Editing a minibinder against a DUF2513 domain-containing protein

The target was a DUF2513 domain-containing protein from Parasutterella excrementihominis.

Target sequence: MSESKMKRDWMLIKQLLQKFEDETIKEYLSGLMAEKVERRLDESEEQWQERKKESDHFKAMVLAQLLLMEDSGMIAGCEINILNRTAFTLPGLFPRLTMKGQDTLDALRNQGIWAKVKDTAKERALPITLELIFEVLKAAVRVNG

Starting minibinder sequence: SEKAMKKKFKKAFKKAKKKLLKAAKKAGLSKKALKKLLKSIRKVGKERYKYAKATGNDDFGNLSDELRKYFFFPFPDDEDLLD

Predicted structure:
């Protein structure tokens, strides 16, 4: 059950790439970490604990996507230092997208390219990888260019 | 002068480091995580000082709040951190 810990979430990666592009990544992460999961008036203890677990899971997923983005060469000007499963630091004065990161974001934004990526992955019964995204992107450039 | 800037920075950084570590401890970070955090605080401090030298920006009055933006853990409420 917990063996698939570092799953790619391309929609979350897209959102994070956008935050690097518009230079709001630190503000976004600060806001995320400042969120408090307070018990609602009509909420049982069990429901509240479940929402807290969901919040922690999302923070862990964001960290996981950032690590995948770093490993893939999509971001530069920063370094991700892990403190624990949900806590980290991001040293670096000027976090930014690399050319690869910008190309990936552009592919994720293009409905035609993204649809083709999804269709191709479905046809091959394989997960969507960065290699597949760039394969589709390169094919689209040759046809249109 | 560079000597005066370094002295001003060291004073502000000592205060900022202490405050950040206190916040991390109150947030429940383990001793192992605090050790990693301290290493990262020092790295960010070195980067900030290099920036001050390169640009002449020696305004360290809010250094603790400035450096806080590089660290992503559940900070205590600001009221709990202020004396």
């Amino acid at each position: 059950m917990s063996e698939s810990k570092m799953k790619r979430d391309w929609m979350l990666i897209k959102q994070l790439l956008q935050k690097f592009e518009d230079e709001t990544i630190k503000e976004y992460l600060s806001g995320l970490m400042a969120e408090k999961v307070e018990r609602r008036l009509d909420e049982s203890e069990e429901q509240w604990q479940e929402r807290k677990k969901e919040s922690d899971h999302f923070k862990a997923m964001v960290l996981a996507q950032l690590l995948l983005m770093e490993d893939s060469g999509m971001i530069a000007g920063c370094e991700i230092n892990i403190l624990n499963r949900t806590a980290f630091t991001l040293p670096g004065l000027f976090p930014r997208l690399t050319m690869k990161g910008q190309d990936t974001l552009d592919a994720l934004r293009n409905q035609g390219i993204w649809a083709k990526v999804k269709d191709t992955a479905k046809e091959r019964a394989l997960p969507i990888t960065l290699e597949l995204i760039f394969e589709v992107l390169k094919a689209a450039v040759r046809v249109n260019g | 002068s560079e000597k005066a800037m370094k002295k001003k920075f060291k004073k502000a950084f000592k205060k900022a480091k202490k405050k950040l570590l206190k916040a991390a401890k109150k947030a429940g970070l383990s001793k192992k995580a605090l050790k990693k955090l301290l290493k990262s605080i020092r790295k960010v401090g070195k980067e900030r000082y290099k920036y001050a030298k390169a640009t002449g920006n020696d305004d360290f009055g809010n250094l603790s709040d400035e450096l806080r933006k590089y660290f992503f853990f559940p900070f205590p409420d600001d009221e709990d951190l202020l004396d």

Every structure and effect described here comes from a computational prediction of the interface, not from measurement.

The first design made the edit S40F, which was predicted to diminish binding. S40, in the binder's second helix, had hydrogen bonded to the target's loop residue T89 and rested against it. With phenylalanine, the binder could not be placed reliably. Losing the hydroxyl, adding a bulky ring, or both may have been responsible. The starting design remained the running best.

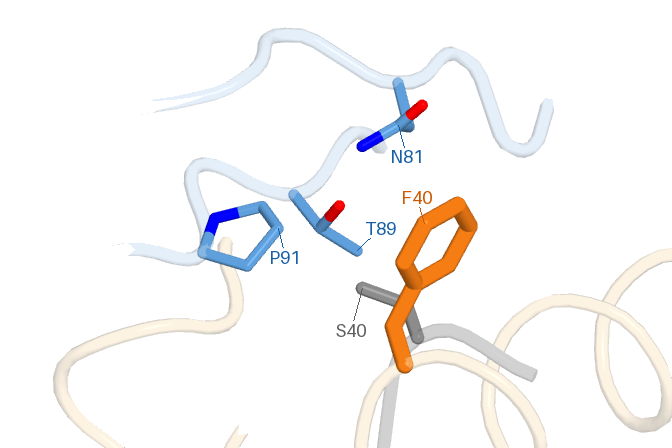
S40F near target N81, T89 and P91, with the old side chain in gray, the new one in orange and target residues in blue. Only one of the repeated predictions is pictured each time, with dashes for its possible hydrogen bonds; the text goes by what most predictions agree on, which may be fewer bonds.

E47S, further along that helix, also diminished predicted binding and was dropped. The glutamate had formed a hydrogen bond with the backbone of target G92, whereas the serine design settled into no dependable arrangement. Serine is polar too, but was probably too short to reach the same partner.

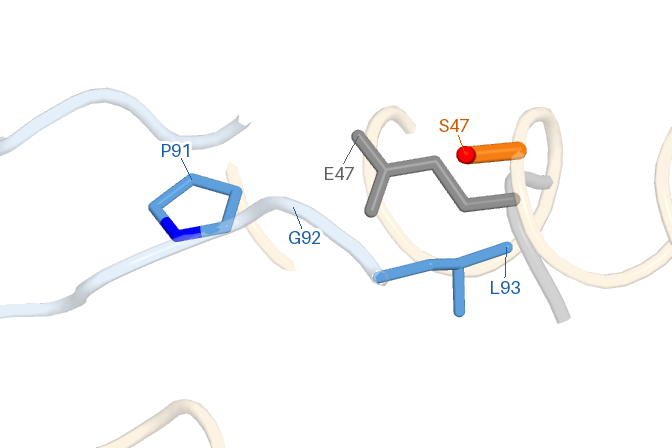
E47S beside target P91, G92 and L93.

With F72K, predicted binding fell sharply, and the edit was discarded. F72, in a loop after the binder's third helix, had nestled among the target's helical residues K26, L29, S30 and M33 and loop residues F88 and L90, while its backbone hydrogen bonded to that of F88. The lysine design's placement was uncertain. A charged amine likely suited this largely hydrophobic site poorly.

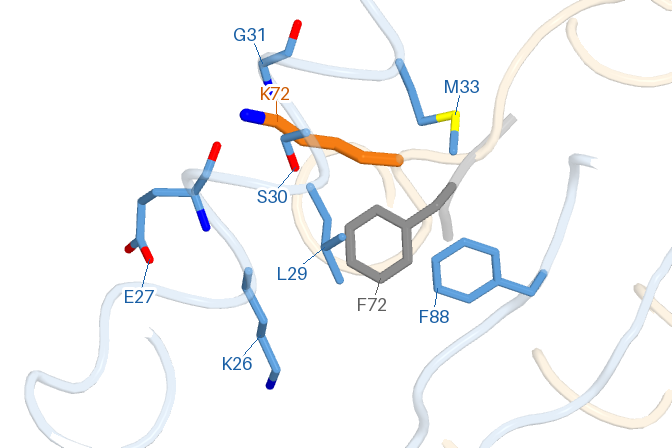
F72K laid onto the earlier design's pose, among target residues including K26, L29, M33 and F88.

Next came K43L, which was predicted to diminish binding and was not kept. From the second helix, K43 had made a salt bridge with target E79 and leaned on P91. No trustworthy complex emerged with leucine. A branched, nonpolar side chain may have been unwelcome beside an acidic residue, although this edit could not separate the loss of charge from changes in polarity and shape.

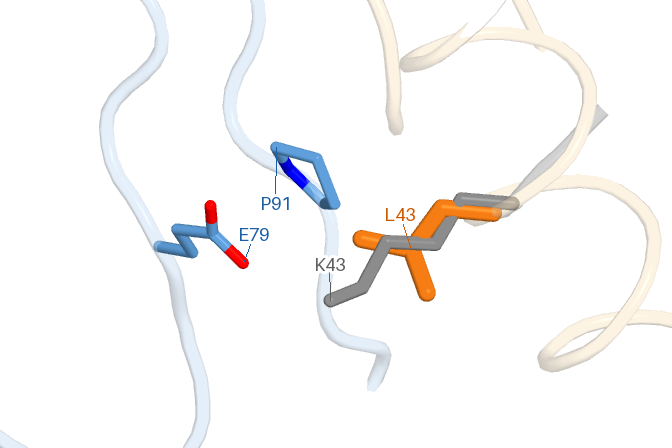
K43L beside target E79 and P91.

F72I diminished predicted binding as well, so phenylalanine stayed. Isoleucine preserved the hydrophobic character of the side chain that had lain against target L29, M33, F88 and L90, yet left the binder's position in doubt. Hydrophobicity alone was apparently insufficient: a shorter, branched side chain probably could not fill the space as a flat ring did.

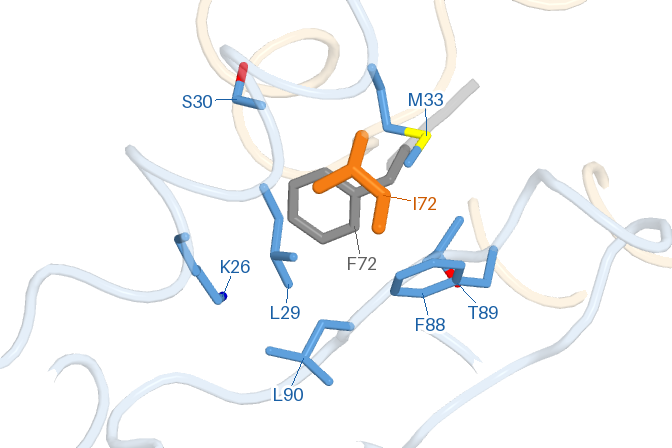
F72I among target residues including L29, M33, F88 and L90.

The edit L37V was predicted to boost binding greatly. Both leucine and valine at this second-helix position touched target L83, so the differences appeared nearby. Binder K36 gained a hydrogen bond to the backbone of target I82, and binder S40 gained one to target N81. The smaller side chain may have let the helix settle closer to this loop while preserving a hydrophobic contact. This design became the running best.

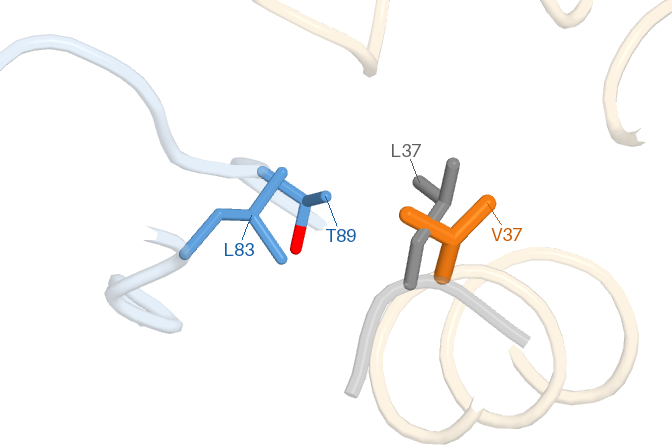
L37V near target L83 and T89.

Adding D77I was predicted to diminish binding substantially. Aspartate at this binder loop position had only grazed the target's K36, and isoleucine did the same, so the contacts did not explain the result. The negative charge may have offered a loose attraction to that lysine or helped the binder's loop hold its shape. D77 was retained.

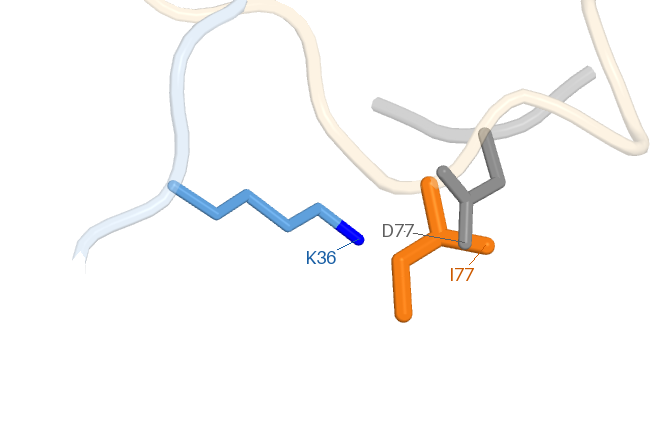
D77I near target K36.

K43E left predicted binding essentially unchanged. The salt bridge with target E79 gave way to two negative charges close together, while contact with target P91 persisted and binder Y70 picked up contact with target L93. The salt bridge thus seemed dispensable in this background. Taken with K43L, this suggested that a long polar side chain mattered more than the sign of its charge. The running best kept K43.

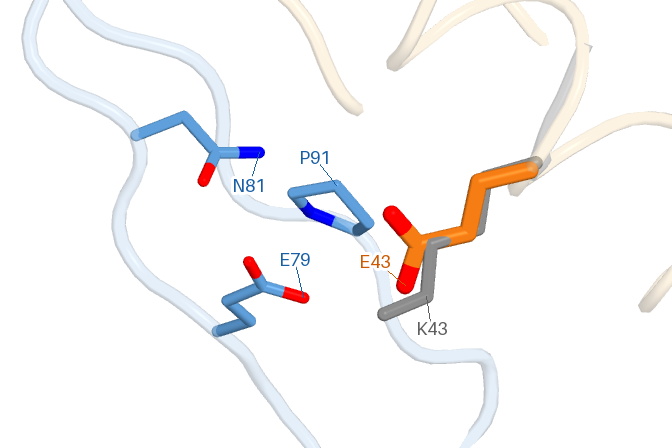
K43E near target E79, N81 and P91.

A large drop in predicted binding followed F71D, which was set aside. F71, in the binder loop next to F72, had rested on target T89. The aspartate design had no clearly defined position on the target. Replacing a broad ring with a short, charged group likely removed useful packing and put a charge where it was costly to shield from water.

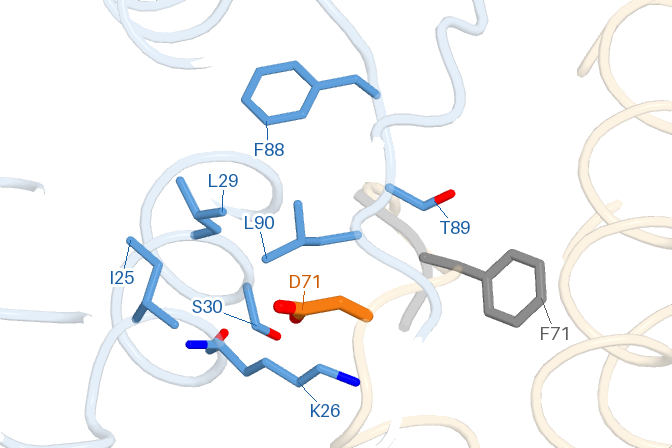
F71D near target residues including F88, T89 and L90.

Y70R, too, was predicted to diminish binding greatly and went no further. In the binder's third helix, Y70 had lain against target K26, L90 and P91, with a hydrogen bond between its backbone and that of L90. Arginine gave no reliable model of the complex. Its positive charge may have been repelled by K26, and its flexible chain may have fitted less well than a ring.

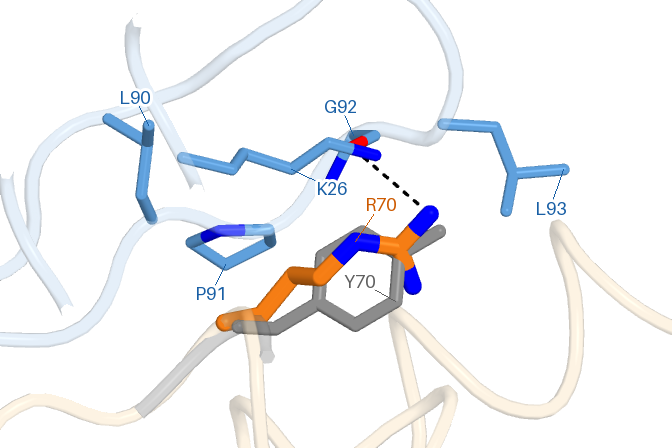
Y70R beside target K26, L90, P91, G92 and L93.

For F72G, the prediction was again much weaker binding, and the running best stood. Glycine removed the entire side chain that had sat among target L29, M33, F88 and L90, and the binder's placement became uncertain. Although glycine could in principle still make the backbone hydrogen bond to F88, it would leave the site empty and the binder loop more flexible.

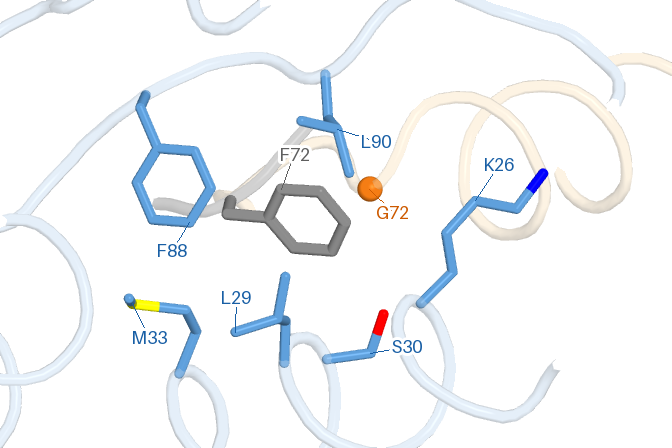
F72G laid onto the earlier design's pose, among target residues including L29, M33, F88 and L90.

The combination K43N+E47R+K69Q+Y70Q strongly diminished predicted binding, and none of its edits was kept. It replaced the binder side chains that had paired with target E79, hydrogen bonded to G92 and packed around K26, L90 and P91. It also changed K69, a third-helix residue that had only brushed target K26 and S30. The resulting complex was too uncertain to read, and no single edit could be blamed.

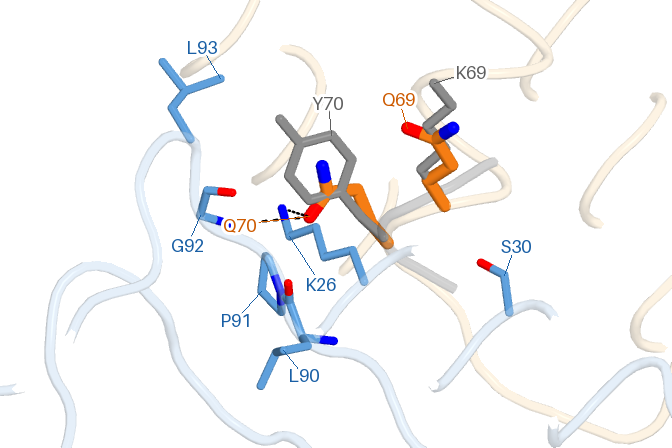
Y70Q and K69Q near target residues including K26, S30, L90 and P91.

K36L+V37E+Y70E+F71Q was likewise predicted to diminish binding by a wide margin and was abandoned. Binder K36 had hydrogen bonded to the backbone of target I82 and, with V37, touched L83, while Y70 and F71 had covered the target's T89 to P91 stretch. No dependable arrangement was found after the edits. Trading hydrophobic and aromatic side chains for polar ones plausibly disrupted both patches, though the individual effects were unresolved.

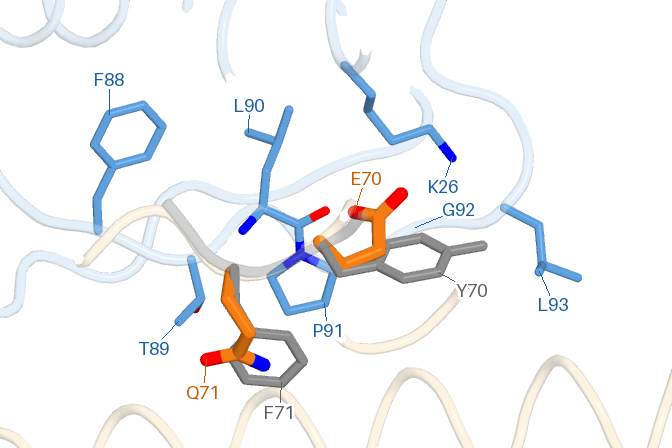
Y70E and F71Q laid onto the earlier design's pose, near target residues including K26, T89, L90 and P91.

Y70H was predicted to boost binding. Histidine kept the backbone hydrogen bond to target L90, packed against P91, G92 and L93, and added hydrogen bonds to K26 and the backbone of G92. Meanwhile, binder E47 shifted its hydrogen bond from the backbone of target G92 to that of L93, and binder S40 came against P91. A compact ring able to donate and accept hydrogen bonds seemed to suit this spot better than tyrosine or arginine. Carrying L37V+Y70H, this design became the running best.

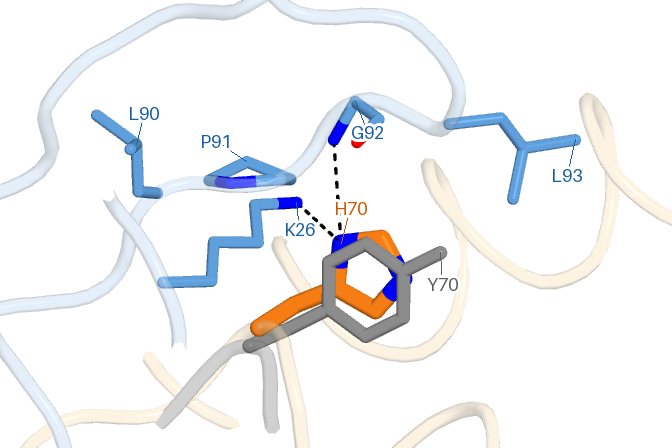
Y70H beside target K26, L90, P91, G92 and L93.

Predicted binding received a boost from K17E+R48Q+K50E+S64F. Binder positions 17, 50 and 64, in the first, second and third helices respectively, had no consistent contact with the target before or after, and position 48 merely skimmed target L93 in both designs. Elsewhere, E47 returned its hydrogen bond from target L93 to G92, and S40 and H70 lost contact with P91. These shifts did not explain the gain. The binder's lower positive charge or altered internal packing may have contributed, but no edit was isolated. All four joined the running best.

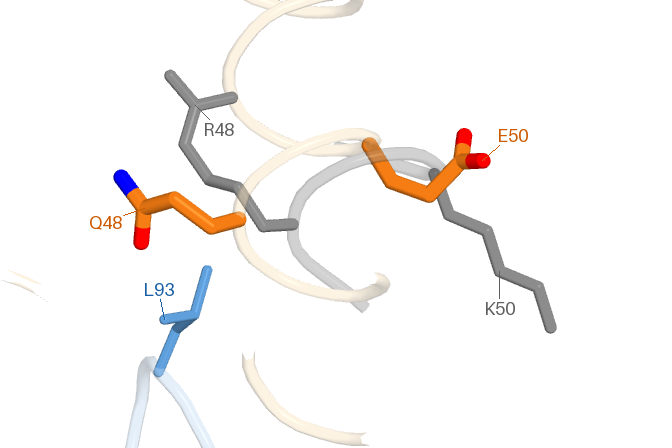
R48Q and K50E near target L93.

F72W was predicted to diminish binding severely and was not adopted. Tryptophan kept the backbone hydrogen bond to target F88, still packed against L29, M33 and F88, and added a hydrogen bond to the backbone of L29. However, it lost phenylalanine's contacts with K26, S30 and L90. Binder H70 also lost its hydrogen bond to target K26, and the binder's own L29 left target L83. New contacts, including a salt bridge from binder K69 to target E27, did not compensate. The larger ring probably could not fit without displacing its neighbors.

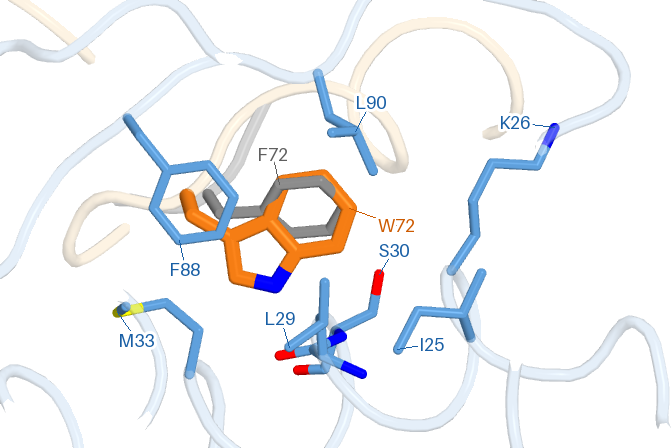
F72W among target residues including K26, L29, S30, M33, F88 and L90.

The best design overall carried K17E+L37V+R48Q+K50E+S64F+Y70H. It had a confidently modelled interface and was predicted to bind much more strongly than the starting design.

Final sequence: SEKAMKKKFKKAFKKAEKKLLKAAKKAGLSKKALKKVLKSIRKVGKEQYEYAKATGNDDFGNLFDELRKHFFFPFPDDEDLLD

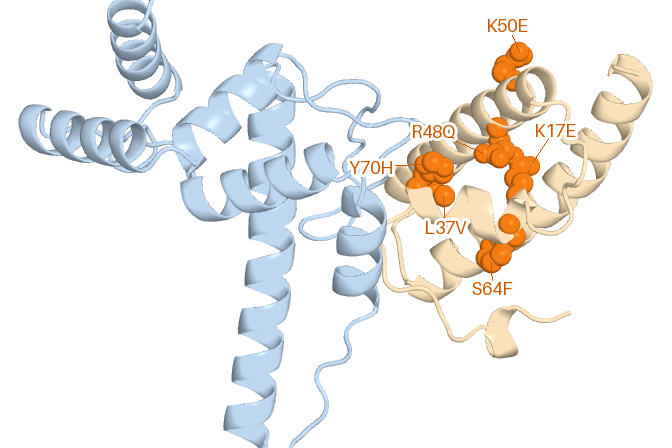
The whole final complex, with the target in pale blue, the binder in pale orange and side chains that differ from the start as orange spheres.

For this target, the predictions favored phenylalanine at binder position 72, filling the site bounded by target K26, L29, S30, M33, F88 and L90. Smaller, branched, charged and larger replacements all fared worse. Beside it, they favored keeping F71 against target T89 and placing histidine at 70, where it could hydrogen bond to target K26 while its backbone paired with L90.

Along the second helix, the predictions favored a small hydrophobic residue at 37 against target L83, a small hydroxyl at 40 for target N81 and T89, and glutamate at 47 to reach the backbone around target G92. Position 43 accepted a long polar side chain of either charge. Binder K36 supplied a hydrogen bond to target I82, while binder L29, A33, V44 and Y51 added packing against target L83, P91, L93 and F94 but were never varied. The predictions argued against a bulky ring at 40, leucine at 43, a short side chain at 47, arginine at 70, aspartate at 71, and isoleucine in place of D77, slight as that residue's contact appeared.